Substitutions in a minibinder against the MPN domain of HEAR2468

The surface covered by the binder was a mostly helical patch, with adjoining loops, on the MPN domain of UPF0758 protein HEAR2468 from Herminiimonas arsenicoxydans. All structures and effects described here were computed, and remain plausible but untested predictions.

Target sequence: ALNSPQAVKQYLQLLLSGRAYESFVILFLDVKNRLIVCDEMFRGTLTHTSVYPREIVKAALGHNAASVILAHNHPSGTPEPSAADQTLTQALKQALMLIDVRVLDHFVVAGKQVYSFAEQGQL

Starting 87-residue binder: MRFLENLLNFLRRFAAESERLREMLEELIQEIIFHFDDDDDDDDDGDAIDELIVIIIELAIEGDDDDEALVVQAIRRIRRRLHRNNQ

Predicted starting complex, target first:
């Protein structure tokens, strides 16, 4: 069911758009891009120190993931990522790439709007 | 490379519950040191690799039930990544 960027966006909107709090989730994918699991990694205001690369690396290894899709929501309704979101994305991308896990995209869900780092050249 | 050499010294003194795991980590770190000496003057990759090695050592030390399998998987993935970059 997650065979296209549009399907991923729709799934993430369903999962995240109604939440009153910020949530950071990761979709762990296998070598054939099939969803292994969707894990909620953190709740609350996202900062570089709120989402720990060590825990995400451990999770990727534990699921034997080949790739991941990152996502979080902005209850405020503003889909654009903050500077902290951008910094976190690059840190996770670098750490996961070294263990041969590709970050395919980072989506920000804000109501009915979905921002894609990849589509905006920010990934 | 001084940080990775310090880690090698730590691992050699580490009374590991698995001597196999310690040997694998030592071999990985020596391989990383060799590749950085060969490649260039890149400090960018060094910081990221240092952080990852610390994560793997912490996994090995903290002793969760499946930690040995996770450490082995991580080592294989890192070596695969390094091999790809150097060929």
């Amino acid at each position: 069911a997650l065979n296209s960027p549009q399907a991923v966006k729709q799934y993430l909107q369903l999962l995240l758009s109604g939440r009153a709090y910020e949530s950071f989730v990761i979709l762990f994918l296998d070598v054939k891009n099939r969803l292994i699991v969707c894990d909620e990694m953190f709740r609350g205001t996202l900062t570089h120190t709120s989402v720990y690369p060590r825990e995400i690396v451990k999770a990727a290894l534990g699921h034997n993931a080949a790739s991941v899709i990152l996502a979080h929501n902005h209850p405020s309704g503003t889909p654009e990522p903050s500077a902290a979101d951008q910094t976190l994305t690059q840190a996770l991308k670098q750490a996961l790439m070294l263990i041969d896990v590709r970050v395919l995209d980072h989506f920000v869900v804000a109501g009915k709007q979905v921002y894609s780092f990849a589509e905006q050249g920010q990934l | 490379m001084r940080f990775l050499e310090n880690l090698l010294n730590f691992l050699r003194r580490f009374a590991a519950e698995s001597e196999r795991l310690r040997e694998m980590l030592e071999e990985l770190i020596q391989e990383i040191i060799f590749h950085f000496d060969d490649d260039d003057d890149d400090d960018d990759d060094g910081d990221a690799i240092d952080e990852l090695i610390v994560i793997i050592i912490e996994l090995a030390i903290e002793g969760d039930d499946d930690d040995e399998a996770l450490v082995v998987q991580a080592i294989r993935r890192i070596r695969r990544r390094l091999h790809r970059n150097n060929q």

Substitutions always refer to the binder. Each mutant was built on the best design so far and compared with it.

1. L59->R + R81->H altered helices 3 and 4 of the starting design, whose placement on the target was too uncertain to assign contacts. In silico, this looked like a downgrade and was dropped. The mutant could not be placed reliably either, so no structural reason emerged.

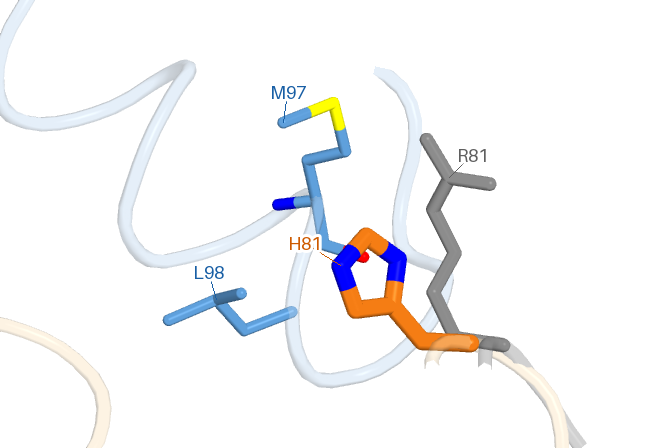
R81->H near target M97 and L98, with the old side chain gray, the new one orange and target residues blue. Throughout, dashed lines are the polar contacts of just the one model drawn; the text counts only contacts that most of the models share.

2. I78->L + R81->N changed helix 4, again with no known contacts beforehand. The pair was predicted to stabilize the complex and was kept. L78 and N81 both lay against target L98, and N81 hydrogen-bonded to target D100 and the M97 backbone. A short amide beside a hydrophobic contact plausibly helped fix the binder in place.

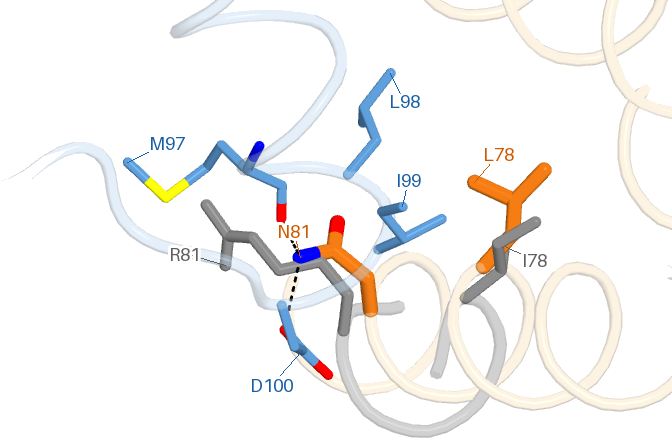
R81->N + I78->L with target M97, L98, I99 and D100.

3. L52->V + I53->V + I55->L + Q73->T replaced residues touching target L98 and I99 (L52), P53, R54 and V57 (I55), and L61 (Q73); I53 had no persistent partner. The result was likely a much looser binder and was discarded. No dependable arrangement remained, perhaps because shorter side chains at 52 and 73 fell short of the hydrophobic surface.

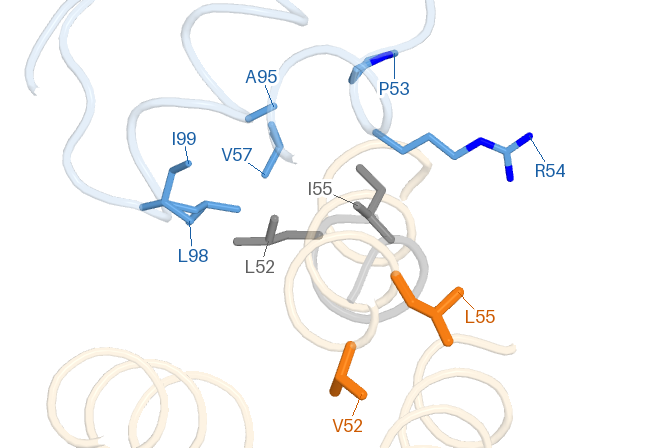
I55->L + L52->V with target P53, R54, V57, A95, L98 and I99.

4. E51->T + A69->R + N85->L involved residues that made no lasting contact. This mutant was predicted to stick better and was carried forward. Of the new residues, only L85 reached the target, grazing L98. Binder A48 met target Q94, binder I49 eased away from target L98, and the backbone hydrogen bond of N81 moved from target M97 to L98. These small adjustments did not clearly explain the gain.

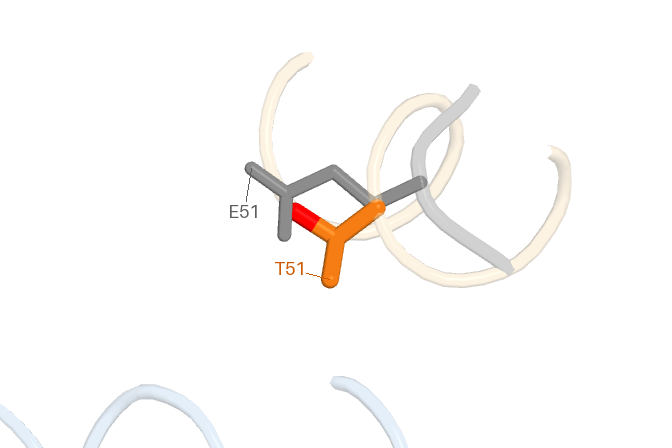
E51->T, with no target residue close enough to draw.

5. L52->I + I55->L exchanged isomers at positions touching target V57, L98 and I99 (L52) and P53, R54 and V57 (I55). Computed binding came out stronger, and both were retained. I52 reached target A95 while keeping L98 and I99, and L55 kept P53 and R54. Both gave up target V57, so shape may have mattered more than coverage. Evidently I55->L, also present in mutant 3, was tolerable in this setting.

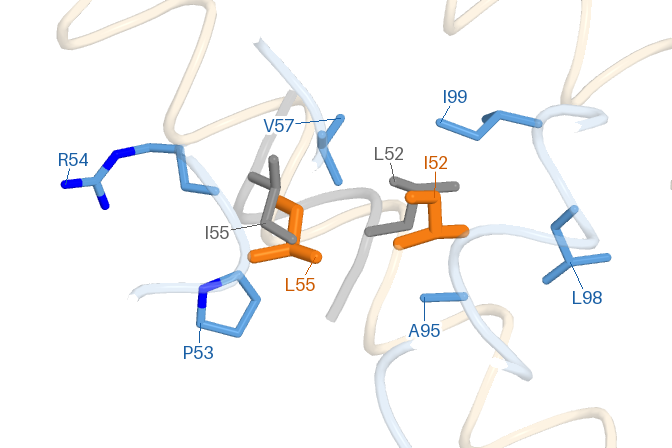
L52->I + I55->L with target P53, R54, V57, A95, L98 and I99.

6. L55->M + E58->W + D67->W affected the contact of L55 with target P53 and R54, and the salt bridges of E58 to target R54 and D67 to target K58. In silico, it looked like a severe downgrade and was rejected. The binder lost its defined position. Bulky indoles in place of carboxylates probably suited this basic stretch poorly.

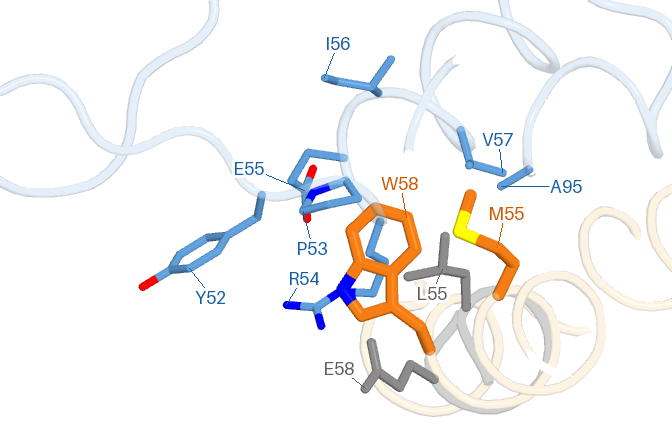
L55->M + E58->W laid onto the earlier pose, with target Y52, P53, R54, E55, I56, V57 and A95.

7. I49->T + I52->A + L78->K + R84->V replaced side chains gathered around target L98, with I52 also touching A95 and I99, and R84 forming a salt bridge to target D100. The set was predicted to destabilize the complex greatly and was dropped. No credible placement survived, plausibly because target L98 lost its hydrophobic cover and faced a charged lysine.

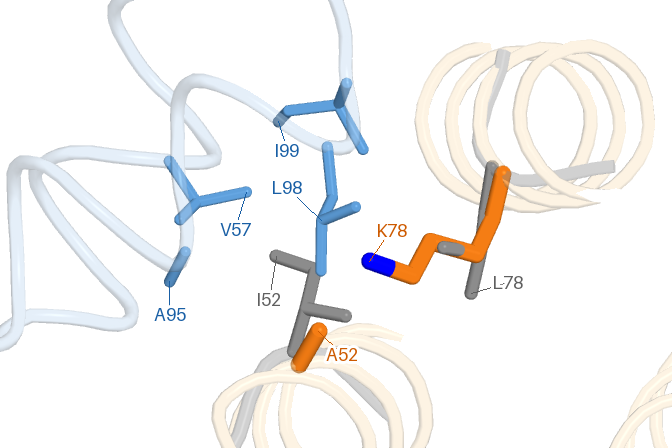
I52->A + L78->K laid onto the earlier pose, with target V57, A95, L98 and I99.

8. L55->I + E58->G + L78->F + N81->Q changed residues contacting target P53 and R54 (L55), R54 (E58), L98 (L78), and L98 and D100 (N81). This likely made a looser binder and was not kept. I55 added target V57, and F78 still met L98. However, G58 offered target R54 only a backbone hydrogen bond, and Q81 bonded to the target M97 backbone while merely touching D100. The weakened polar pairing may have outweighed the added packing.

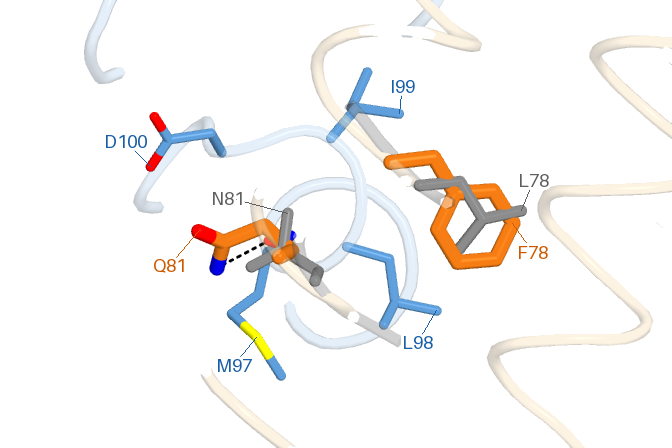
N81->Q + L78->F with target M97, L98, I99 and D100.

9. D44->G + D45->L removed acids at the entry to helix 3, neither consistently touching the target. The mutant was predicted to stick far worse and was abandoned. G44 brushed target Q94, L45 met L98, and the binder shifted, losing the salt bridges from its E62 and D67 to target R54 and K58. The new leucine may have drawn it into a less favorable position.

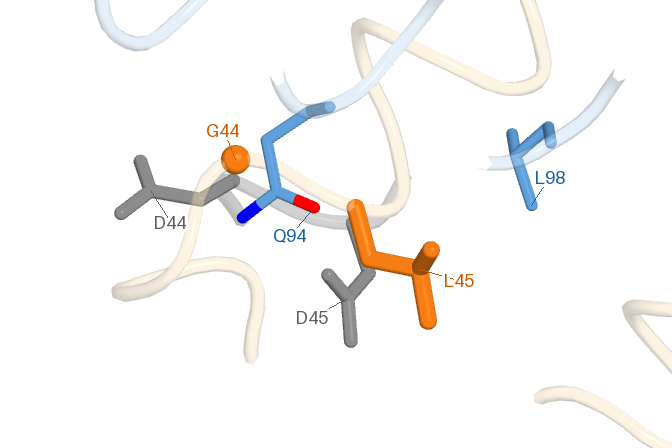
D45->L + D44->G with target Q94 and L98, the old binder laid onto the new pose.

10. E5->R + L70->I combined a helix 1 residue away from the interface with one resting on target L61 and G62. Modelled binding came out weaker, and the pair was set aside. I70 kept the same partners and R5 found none, so the contacts left the decline unexplained.

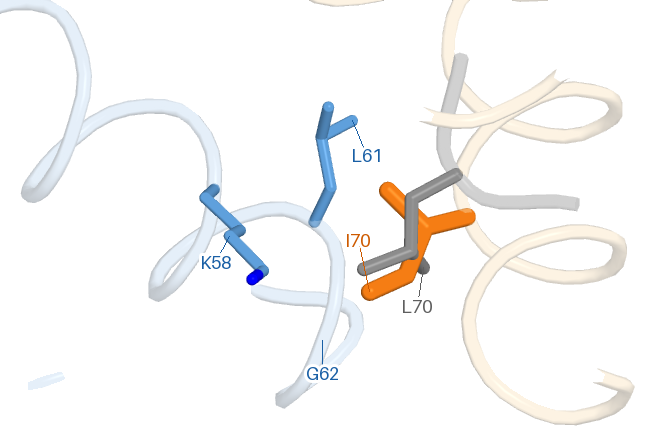
L70->I with target K58, L61 and G62.

11. N9->R + D44->G + V54->D + L70->I again changed the residue on target L61 and G62, along with others lacking regular partners. In silico, it looked like an upgrade and was adopted. I70 kept its contacts, G44 skimmed target Q94, and D54 lay lightly against target R54, where an acid could be favorable. Binder T51 gained target P53 and R54, and binder A48 gained target A95, which may have contributed. The salt bridges of binder E62 and D67 disappeared here too, so their loss alone hardly explained mutant 9.

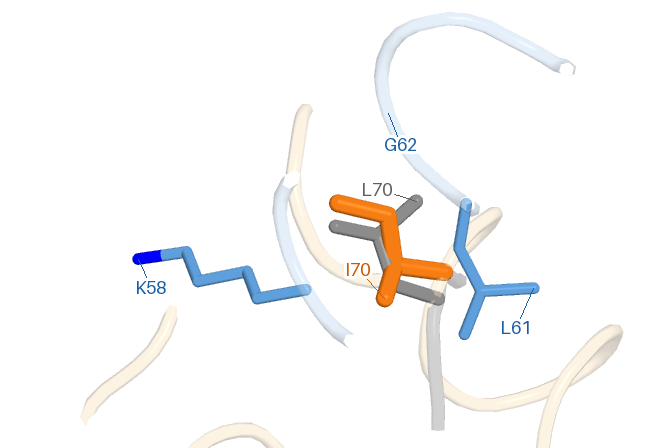
L70->I with target K58, L61 and G62.

12. L55->Y + N81->H replaced L55, by then against target R54, V57 and K58, and N81, which hydrogen-bonded to target D100 and the L98 backbone. A large destabilization of the complex was predicted, and neither was kept. The binder no longer settled in a clear position; aromatic rings may have fitted poorly at one or both sites.

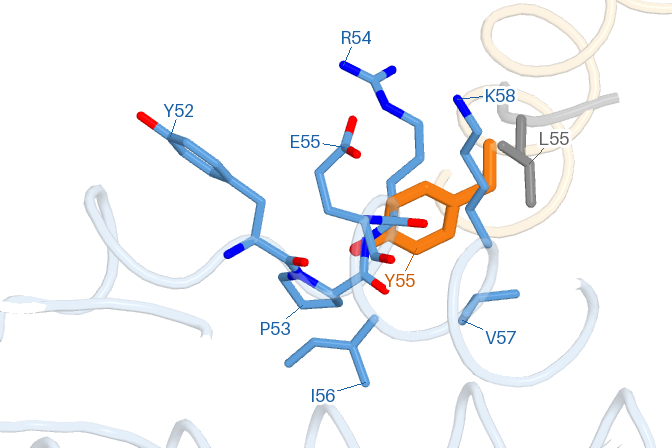
L55->Y laid onto the earlier pose, with target Y52, P53, R54, E55, I56, V57 and K58.

13. A48->Q + L55->Y + R69->V + N81->S changed those same sites, plus A48 against target Q94 and A95, and R69, which had come to hydrogen-bond the target L61 and G62 backbone. The mutant was likely a far looser binder and was rejected. Q48 touched target A95 and L98, Y55 moved toward K58 and L61, V69 lost contact, and S81 bonded to the target backbone but missed D100. Displaced packing and lost hydrogen bonds probably both contributed.

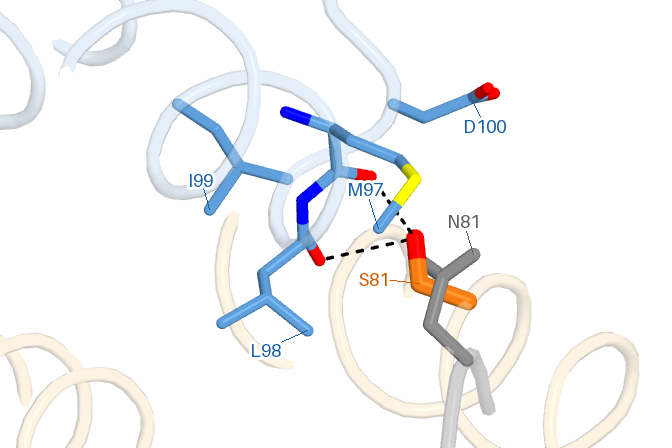
N81->S with target M97, L98, I99 and D100.

14. D54->G + L55->G + A74->Q + L85->M altered L55 and residues in light contact with target R54 (D54), L61 (A74) and L98 (L85). This binder was expected to stick much worse and was discarded. Its placement became uncertain. Adjacent glycines could have weakened helix 3 while removing the leucine's packing.

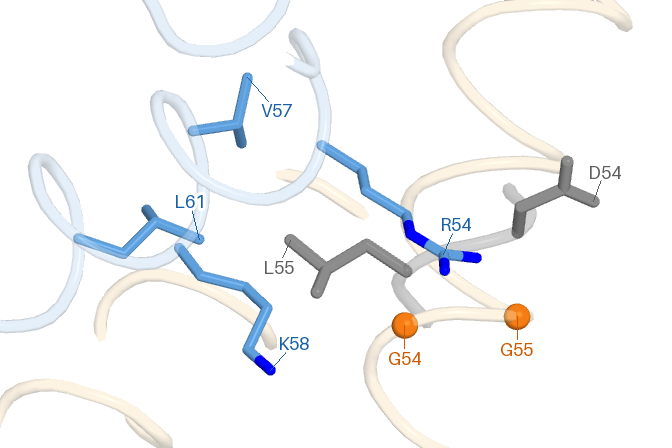
L55->G + D54->G with target R54, V57, K58 and L61.

15. I49->Y + R80->M replaced a marginal contact with target L98 and a salt bridge to target D100, respectively. Predicted binding came out far weaker, and the pair was dropped. Y49 pressed against target L98, but M80 made no persistent contact and binder N81 lost its hydrogen bonds. Extra hydrophobic contact apparently could not offset the polar losses around target D100.

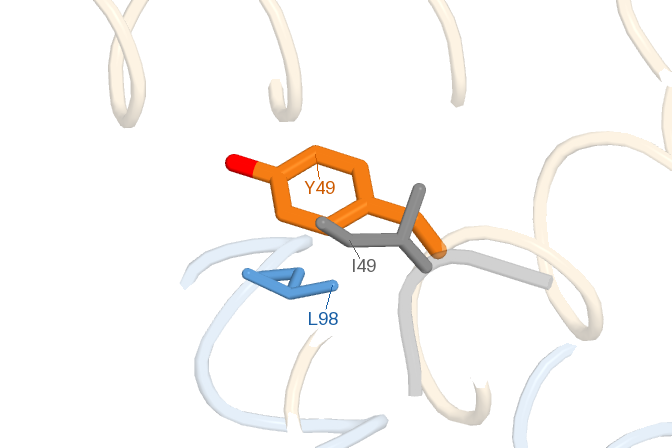
I49->Y with target L98.

16. F14->L + R79->Q changed residues in helices 1 and 4 that had no stable contact with the target. In silico, this looked like an upgrade, and both were kept. Neither new residue engaged the target, so any benefit was presumably indirect, perhaps through the binder's own fold.

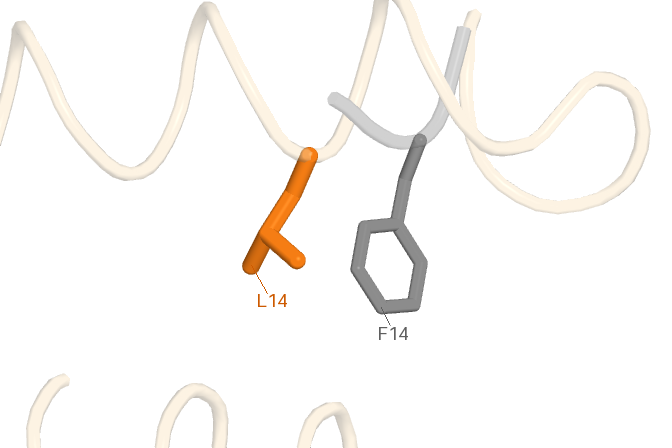
F14->L, with no target residue close enough to draw.

17. E17->R + E23->A + D39->I removed acids from helix 1, helix 2 and a loop, none regularly contacting the target. The set was predicted to destabilize the complex severely and was rejected. The binder could no longer be placed with confidence. The contacts offered no explanation, although an effect on fold or net charge was conceivable.

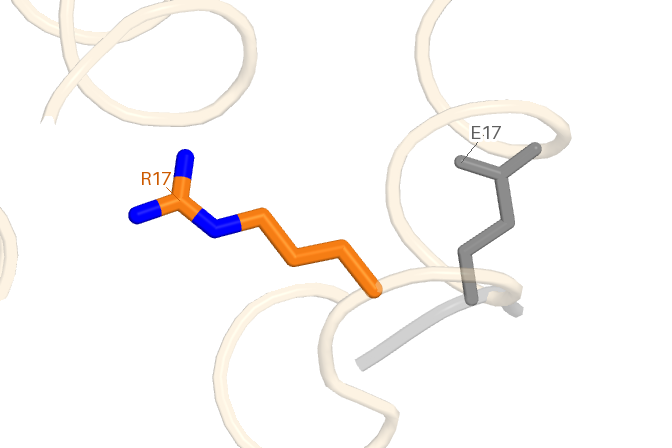
E17->R laid onto the earlier pose, with no target residue close enough to draw.

The best design overall was mutant 16, which accumulated the substitutions of mutants 2, 4, 5 and 11. It was predicted to bind far better than the start, with a well-defined interface.

Final sequence: MRFLENLLRFLRRLAAESERLREMLEELIQEIIFHFDDDDDDDGDGDAIDTIIDLIIELAIEGDDDDERIVVQAIRRLQRNLHRLNQ

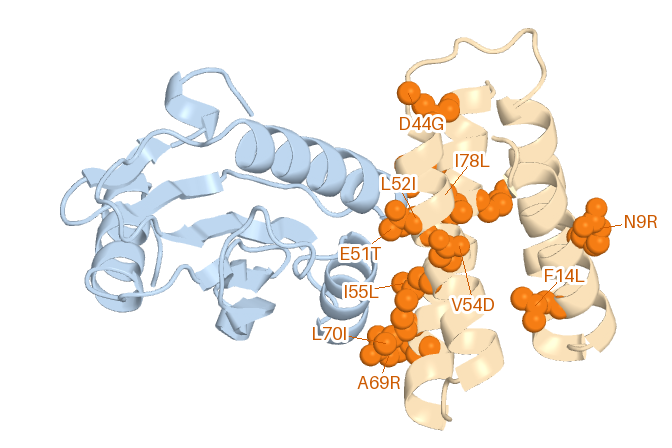
The final complex, with the target pale blue, the binder pale orange and side chains differing from the start as orange spheres.

The predictions favored an interface carried by binder helices 3 and 4, with aliphatic I49, I52 and L78 around target L98, and I52 also reaching target V57, A95 and I99. Small A48 suited target Q94 and A95. Along the target's other helix, binder T51, L55 and L59 covered P53, R54, V57 and K58, while binder I70 and R77 covered L61. The favored polar groups were an acid at binder position 58 for target R54, R80 and N81 for target D100, and R69, R77 and N81 as hydrogen-bond donors to the target backbone.

Changes to avoid, judging from the predictions, were shrinking binder position 52, placing tyrosine, methionine or glycine at 55, putting a charge at 78, and replacing E58, R80 or N81. Each was tested only alongside other substitutions, so its individual effect remained an inference.